The starting design is a 122-residue nanobody that sits across the helices and a neighboring strand of its target, an acylphosphatase-like domain-containing protein from Methylobacteriaceae.

Target sequence: MKPTDDSTVETAEIQIRGRIDAEAFREFVSLYSRRLDLQGECELVDVDALTIVVRGRKALVAMLATACSLGPARSMVHDIRISVRPNDPSSLRQQSRAPDSY

Starting nanobody: QVQLQESGGGLVQPGGSLTLSCAASGYIEDIEVFGWFRQAPGKENEGVAAIEVSDGDATYADSVKGRFTISRDNAKDTVYLRMNSLKPEDTAIYYCASMFNLGANNRLKAYWGQGTQVTVSS

Folding the sequences together gives this model.
């Protein structure tokens, strides 16, 4: 545990390709996000591609991304990538990392 | 490649304690995060705890905060999960996993252990 109270909350995009059951993935992400105190939503962007936008602490975001490598039972993930979104207080405020006052 | 092997699972009564170990071997120098996950029968896996290699920063799922502690021993390349105040709902197969980025395109590569059974029952 860190001795300092340095909160690192990030907004990330997890990009998943493979054989995607979108309904199963939405349920998986929703449950995972609730249990890890993450704010996660997913969107099917192609027949074989899904994007998860997730906000939370870096290590917990990494846990969600790692769990997605297995995915829910009716999906098969072939490729997974993660990128951190830029902080943008104007248009992405709800899903962006909150500005650090520090 | 990375190999992960969990151990330490078993049968324990409610309220009891158990410590799981995850031995990491192979090419482990690029691993940034270790995590513990669990899967109960008929349920999807869930994250339990994660630890950042660089500074030892630990995070936990809400359901285990205050009861479980993740830690790491650099000298042995071993990650631990100390579980206290165990409840029947903690019954699951527990998996150790690692993550690191591959190259500039942010491709995620995860390695998983084979799991160890924890059963909390009278």
């Amino acid at each position: 545990m860190k001795p300092t109270d340095d909160s690192t909350v990030e907004t990330a995009e997890i990009q998943i390709r493979g054989r995607i059951d979108a309904e199963a993935f939405r349920e998986f992400v929703s449950l995972y996000s609730r249990r890890l105190d993450l704010q996660g939503e997913c969107e099917l962007v192609d027949v074989d591609a899904l994007t998860i936008v997730v906000r939370g602490r870096k290590a917990l975001v990494a846990m969600l991304a790692t769990a997605c490598s297995l995915g829910p039972a009716r999906s098969m993930v072939h490729d997974i990538r993660i990128s951190v979104r830029p902080n943008d207080p104007s248009s992405l405020r709800q899903q962006s990392r909150a500005p650090d006052s520090y | 490649q990375v190999q992960l092997q969990e151990s330490g699972g078993g049968l324990v009564q409610p309220g009891g304690s158990l410590t799981l170990s995850c031995a990491a071997s192979g090419y482990i120098e690029d691993i940034e995060v270790f995590g513990w996950f669990r899967q109960a029968p008929g349920k999807e896996n869930e994250g339990v705890a994660a630890i950042e290699v660089s500074d030892g920063d630990a995070t936990y799922a809400d359901s285990v905060k205050g009861r479980f502690t993740i830690s790491r021993d650099n000298a042995k390349d071993t990650v631990y999960l100390r579980m206290n105040s165990l409840k029947p709902e903690d019954t699951a197969i527990y998996y150790c996993a690692s993550m690191f980025n591959l190259g500039a395109n942010n491709r995620l590569k995860a390695y998983w252990g084979q799991g160890t059974q924890v059963t909390v029952s009278s």

Numbering runs sequentially along each chain, without an antibody scheme. The nanobody's framework lies against the helices, with F37 on target Y32, M63, T66 and A67, W112 on target T66, A67 and L70, and E46 in a salt bridge with target R35. Among its binding loops, CDR2 meets target R57, A59 and L60, while CDR3 forms backbone hydrogen bonds with the target strand at I80 and I82.

Each trial modifies the best design so far, called the parent, and every replacement is in the binder. All structures and binding effects are computed and would need checking by experiment.

## Trial 1: D55L

The D55L variant is predicted to bind the target worse than the parent. Neither aspartate nor leucine at this CDR2 position keeps a contact with the target. The cost may be indirect, since binder E44 loses its packing with target F28, and binder W112 with target A67. The parent is kept.

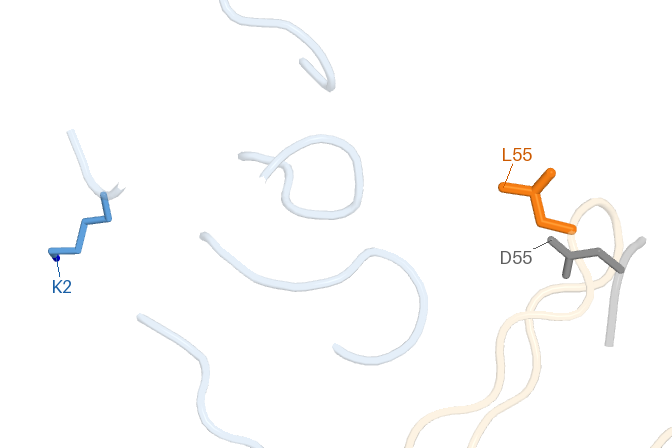
D55L is shown with target K2, the old side chain in gray, the new in orange and the target in blue. Here and below, any dashes link polar atoms that lie close in one sampled model; only those that persist from model to model count as bonds in the text.

## Trial 2: G35D+A97L

For G35D+A97L, the prediction is a far worse binder. In the parent, G35 of CDR1 just grazes target M63, and A97 of CDR3 grazes target T66. The variant cannot be placed reliably on the target, so its contacts are unknown. A buried charge or extra bulk may disrupt a close fit, but neither replacement can be blamed alone. Both are dropped.

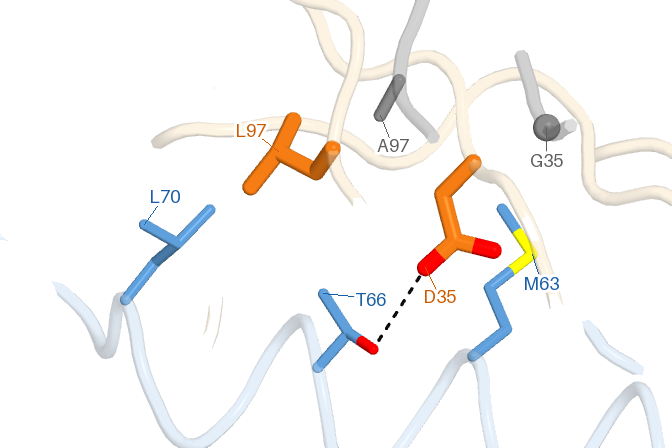
G35D+A97L is shown with target M63, T66 and L70.

## Trial 3: V33Y+D57R+L108A

The V33Y+D57R+L108A variant's computed affinity is higher than the parent's. In CDR1, where valine had no lasting contact, Y33 rests on target A62 and M63 and hydrogen bonds to T66 and the A62 backbone. In CDR2, the charge reversal trades a salt bridge with target R57 for one with target D6, though it brings the two arginines close. In CDR3, A108 keeps the backbone bond to target I80 and moves its packing to I82.

Binder E32 also gains a salt bridge with target K58. The credit cannot be divided, and all three replacements enter the new parent.

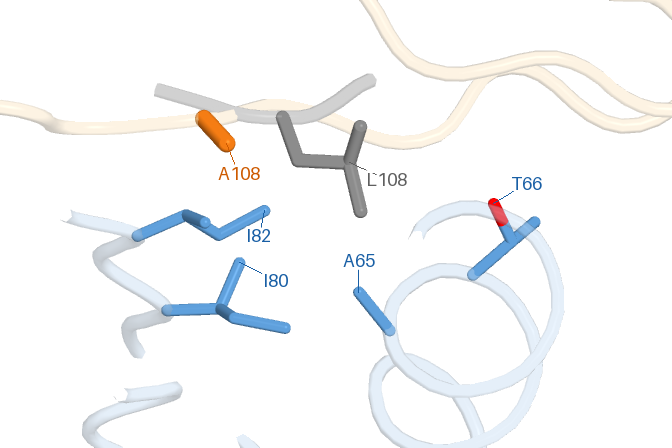
L108A is shown with target A65, T66, I80 and I82.

## Trial 4: G103Y

Relative to the parent, G103Y makes the modeled interaction neither stronger nor weaker. Unlike glycine, the CDR3 tyrosine reaches a hydrophobic patch of target V61, I82 and V84. However, the backbone bond to target I82 passes from binder N106 to N105, and binder E32 loses its salt bridge. Gains and losses may cancel, and glycine stays.

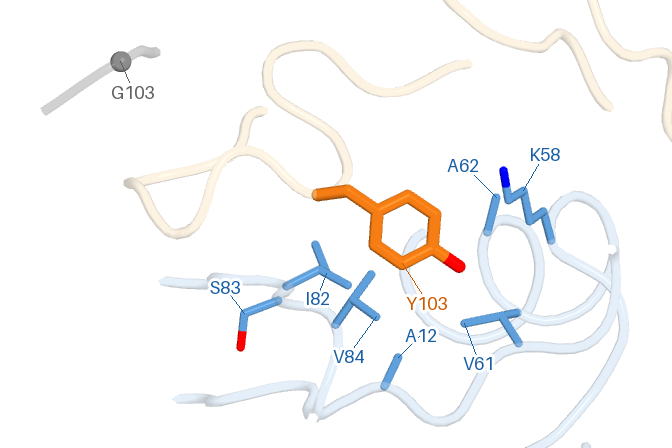
G103Y is shown with target V61, I82 and V84, the old binder laid onto the new pose.

## Trial 5: E32N

What is modeled here is E32N, and it appears to leave binding unaffected. Removing this CDR1 charge ends the salt bridge with target K58, and asparagine finds no stable partner. The bridge seems to contribute little, as is common when water competes for the charges. The parent is unchanged.

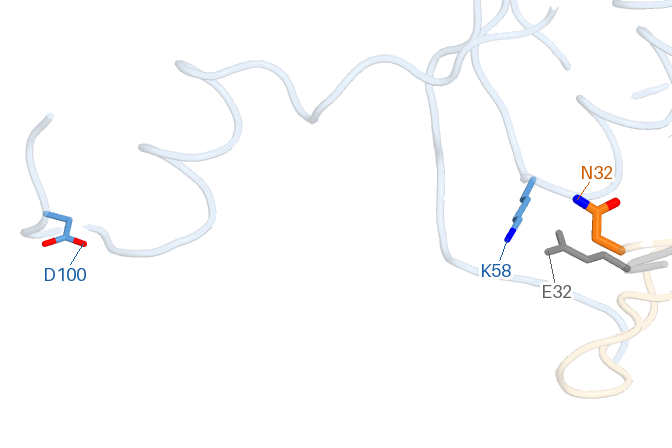
E32N is shown with target K58 and D100.

## Trial 6: E32W+N106Y+R107Y

The E32W+N106Y+R107Y variant is expected to bind the target worse. Binder W32 lies against target K58 and A62 in place of the salt bridge. In CDR3, Y106 keeps the backbone bond to target I82 but leaves S83, while Y107 exchanges a salt bridge with target D79 for a hydrogen bond to R81. Losing the bridge to K58 is tolerated in trial 5, so the cost may lie in aromatic bulk or the CDR3 changes. None is kept.

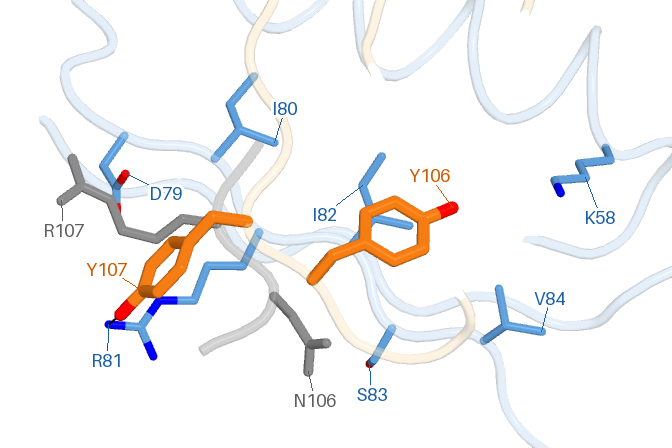
N106Y+R107Y is shown with target D79, R81, I82 and S83.

## Trial 7: T59N

T59N yields a better binder, by prediction. This CDR2 residue stays against target L60 and adds a hydrogen bond to target R57. The asparagine amide reaches farther than the threonine hydroxyl and is a good acceptor for arginine, which plausibly explains the gain. This variant becomes the parent.

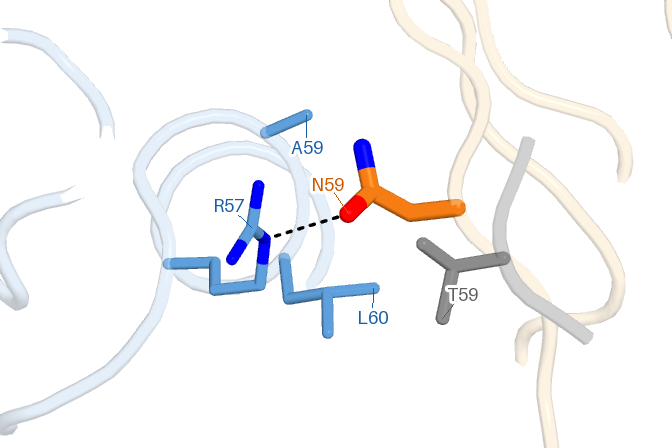
T59N is shown with target R57, A59 and L60.

## Trial 8: Y33V+D55Y+R57E

The predicted affinity of Y33V+D55Y+R57E is lower than the parent's. Binder V33 touches target A59 and A62 but cannot make tyrosine's hydrogen bonds. In CDR2, Y55 meets target K2, and E57 turns a like-charge encounter with target R57 into a salt bridge. These additions apparently fail to compensate, though the source of the loss is not isolated. The parent stands.

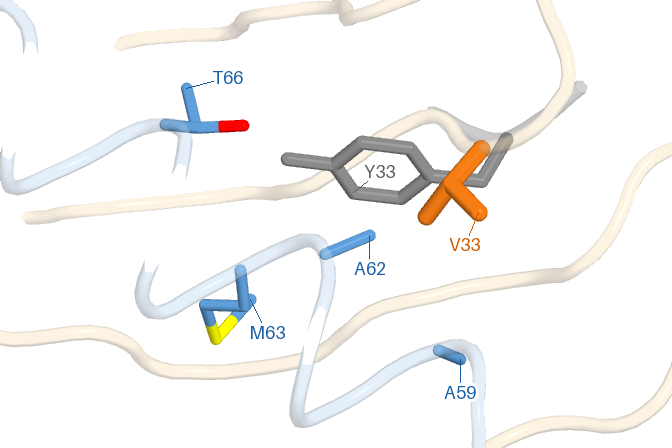
Y33V is shown with target A59, A62, M63 and T66.

## Trial 9: G103P

Relative to the parent, G103P leaves the computed interaction about as strong. Proline restricts the CDR3 backbone but, like glycine, holds no contact with the target here. Binder N106 slips off target S83 at no evident cost. The parent is retained.

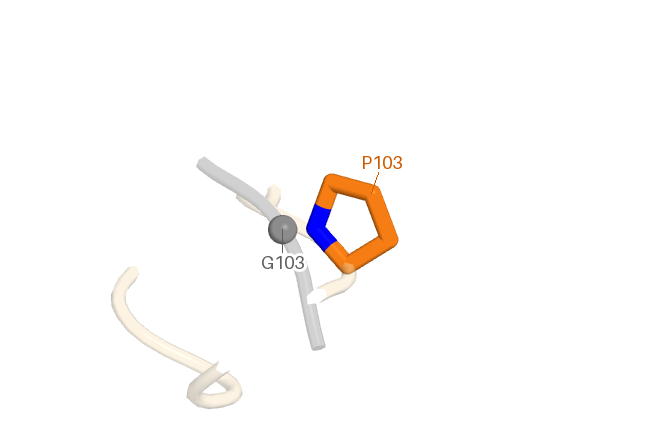
G103P is shown with no target residue near enough to draw.

## Trial 10: Y33H+R57W+N59Y

When Y33H+R57W+N59Y is modeled, binding appears unaffected. Binder H33 touches target A59 and A62 without tyrosine's hydrogen bonds. The new CDR2 rings spread over the target, W57 on its R57, A59 and L60, and Y59 on its L36, L60 and M63. Binder D55 gains a salt bridge with target R57 as binder E46 loses its own with target R35. Added packing may balance the lost polar contacts, and the parent stays.

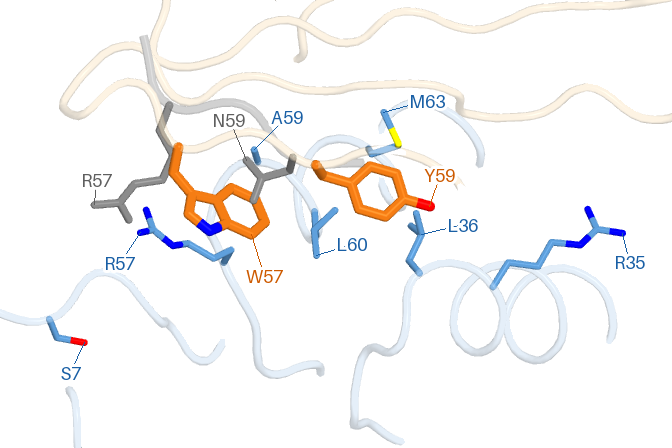
R57W+N59Y is shown with target L36, R57, A59, L60 and M63.

## Trial 11: N105T+N106G

The N105T+N106G variant is predicted to bind about equally well. In CDR3, T105 gains a backbone hydrogen bond with target R81, while G106 gives up packing on target I82 and S83 but keeps the backbone bond to I82. This suggests that the side chain at 106 matters little to the strand pairing. Neither replacement is adopted.

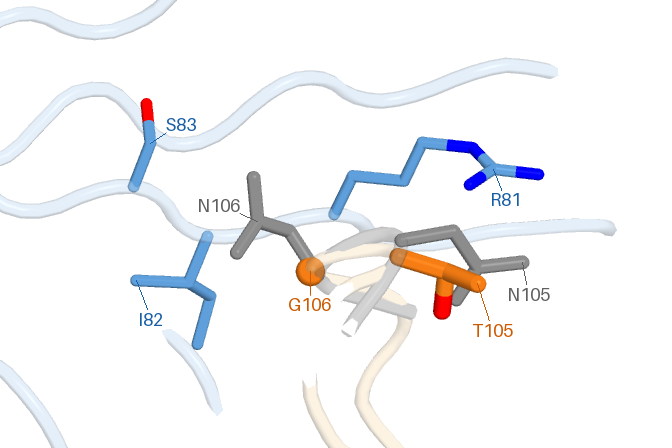
N105T+N106G is shown with target R81, I82 and S83.

## Trial 12: A108Y

A108Y is computed to be a neutral change. Tyrosine makes the same backbone bond to target I80 and touches the same I82 as alanine, while binder N106 loses contact with target S83. The larger ring finds no new partner, and alanine remains.

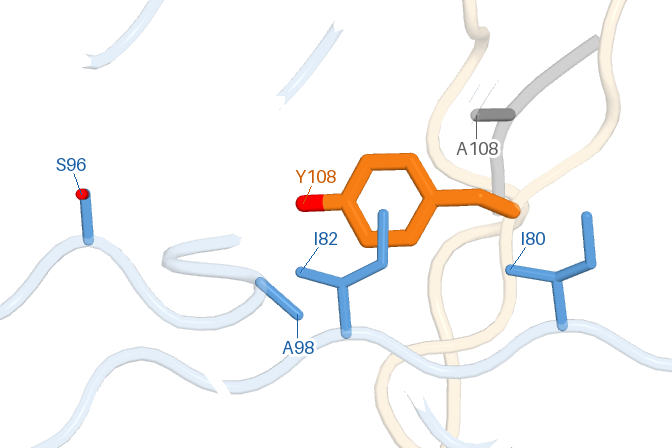
A108Y is shown with target I80, I82, S96 and A98.

## Trial 13: Y33V+R57Q+N106S

The modeled affinity of Y33V+R57Q+N106S seems the same as the parent's. Binder V33 touches only target A59, Q57 and S106 have no lasting partners, and the backbone bonds from positions 106 and 108 to the target strand disappear. The pose shifts, however, bringing framework E44 onto target F28 and P72, and framework D62 into a backbone bond with target R35. These contacts may offset the losses. The parent is kept.

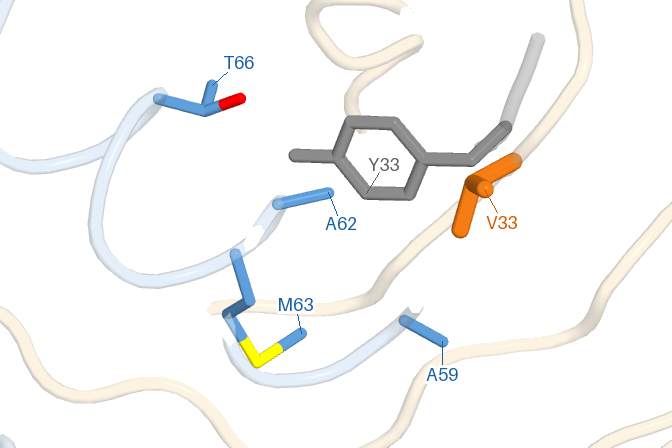
Y33V is shown with target A59, A62, M63 and T66.

## Trial 14: Y33R+R57H+R107T

Relative to the parent, Y33R+R57H+R107T neither strengthens nor weakens the predicted interaction. Binder R33 lies on target K58 and A59, close to the lysine's like charge. Meanwhile, binder H57 hydrogen bonds to target D6 and T107 leaves target R81, so two other like-charge pairings end. The pose again shifts framework E44 onto target F28 and P72. The exchange appears even, and nothing is carried forward.

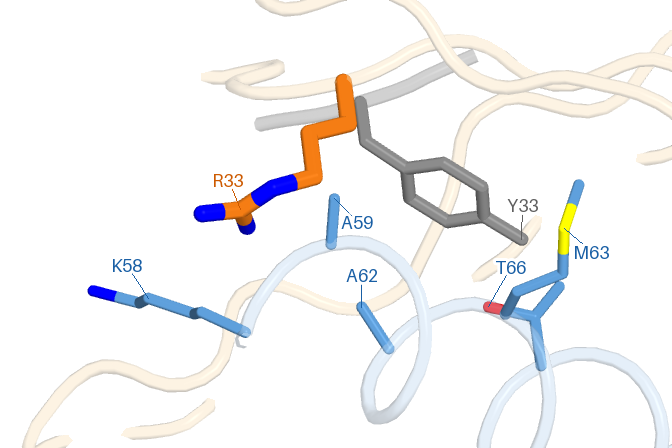
Y33R is shown with target K58, A59, A62, M63 and T66.

## Trial 15: R57Y+N59M

Modeling R57Y+N59M suggests that it impairs binding. Binder Y57 rests against target R57, and M59 against target A59 and L60, but methionine cannot reproduce asparagine's hydrogen bond. A new salt bridge from binder D55 to target R57 does not rescue the pair. Trial 10 loses the same hydrogen bond without a net penalty, so its loss is at most a partial explanation. The parent stands.

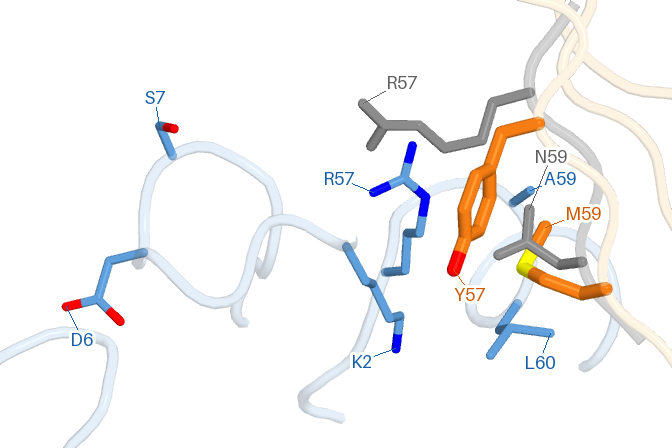
R57Y+N59M is shown with target R57, A59 and L60.

## Trial 16: R57D+N105T

The R57D+N105T variant is expected to bind about as well as the parent. Binder D57 forms a salt bridge with target R57, and T105 a backbone hydrogen bond with target R81, while binder N106 leaves target S83. The new polar contacts look favorable but bring no net benefit, and neither replacement is kept.

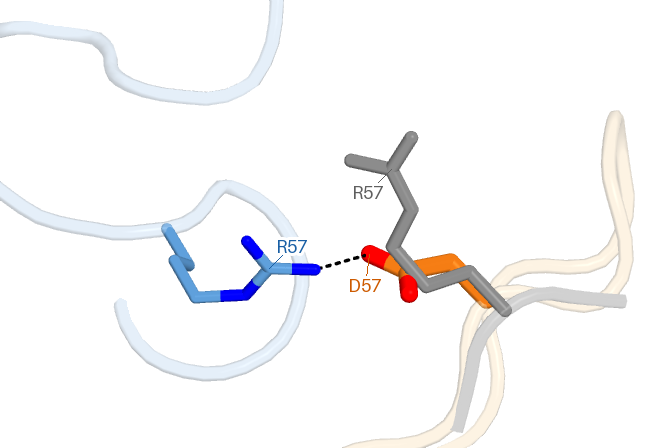
R57D is shown with target R57, the old binder laid onto the new pose.

## Trial 17: R57D

R57D alone is a neutral change in predicted binding. It isolates the switch from a like charge to a salt bridge beside target R57. The attraction may be offset by the cost of stripping water from the charges, though the contacts alone do not explain the result. Arginine stays.

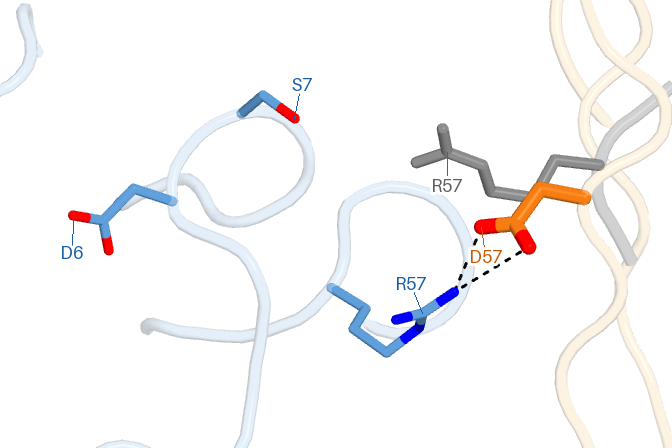
R57D is shown with target D6, S7 and R57.

## Trial 18: A97S

The A97S variant's computed affinity is lower than the parent's. Both side chains only brush target T66, and the framework even gains contacts with target Y32 and A67, so the contacts do not account for the loss. One inference, compatible with trial 2, is that the base of CDR3 needs a small nonpolar residue. Alanine is retained.

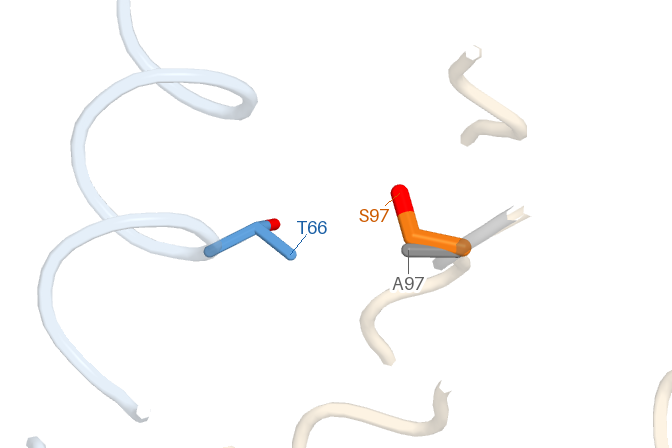
A97S is shown with target T66.

## Trial 19: E52N+G103P

Relative to the parent, E52N+G103P makes the predicted interaction stronger. In CDR2, N52 gives up glutamate's contact with target A59, while in CDR3, P103 now reaches target V84. The pose shifts, setting binder E44 on target F28 and P72, and binder N59 on target A59. Binder R57 moves clear of target R57, although binder Y33 loses target M63 and T66.

Because G103P alone is neutral in trial 9, the gain seems to need E52N, either by itself or together with proline. Both are carried forward.

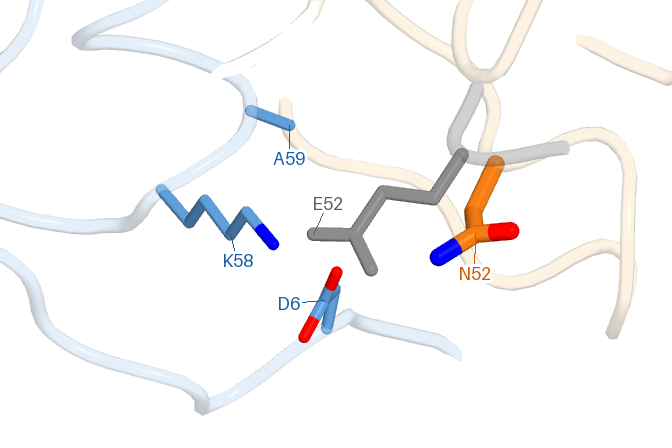
E52N is shown with target D6, K58 and A59.

## The resulting design

The best design carries V33Y+E52N+D57R+T59N+G103P+L108A and is predicted to bind far better than the starting nanobody, with a confidently modeled interface.

Final sequence: QVQLQESGGGLVQPGGSLTLSCAASGYIEDIEYFGWFRQAPGKENEGVAAINVSDGRANYADSVKGRFTISRDNAKDTVYLRMNSLKPEDTAIYYCASMFNLPANNRAKAYWGQGTQVTVSS

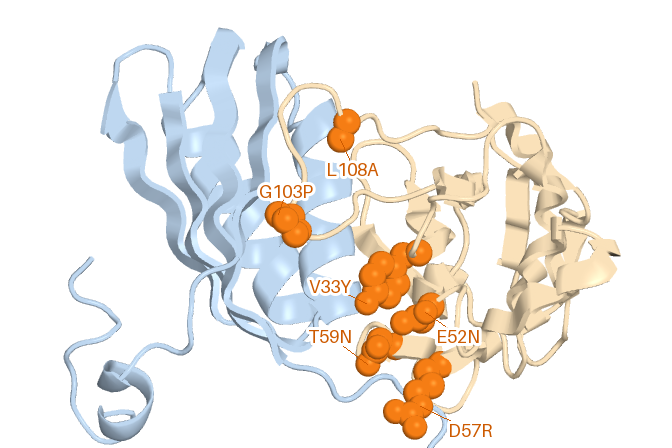
The final complex has the target in pale blue and the binder in pale orange, with side chains that differ from the start as orange spheres.

The predictions favor a binder that covers the target's helical face around A62, M63, T66 and L70 with hydrophobic side chains, here F37, M99, F100, L102 and W112. Polar framework residues border this core, with E44 on target F28 and P72, N45 bonded to target Y32, and E46 paired with target R35. CDR3 meets the target strand through both packing and backbone pairing, finally with P103 on target V84 and A104 bonded to target I82.

In CDR2, the predictions favor asparagine at 59, the only replacement to help in isolation. Asparagine at 52 is favored together with proline at 103, and tyrosine at 33 together with arginine at 57 and alanine at 108. They argue for keeping binder G35 and A97 small and nonpolar, and against leucine at 55, tyrosine at 57 paired with methionine at 59, or aromatic rings at 32, 106 and 107 together. Salt bridges from binder positions 32 and 57, and tyrosines at 103 or 108, add little predicted affinity, so a new contact has to be weighed against what changes across the rest of the interface.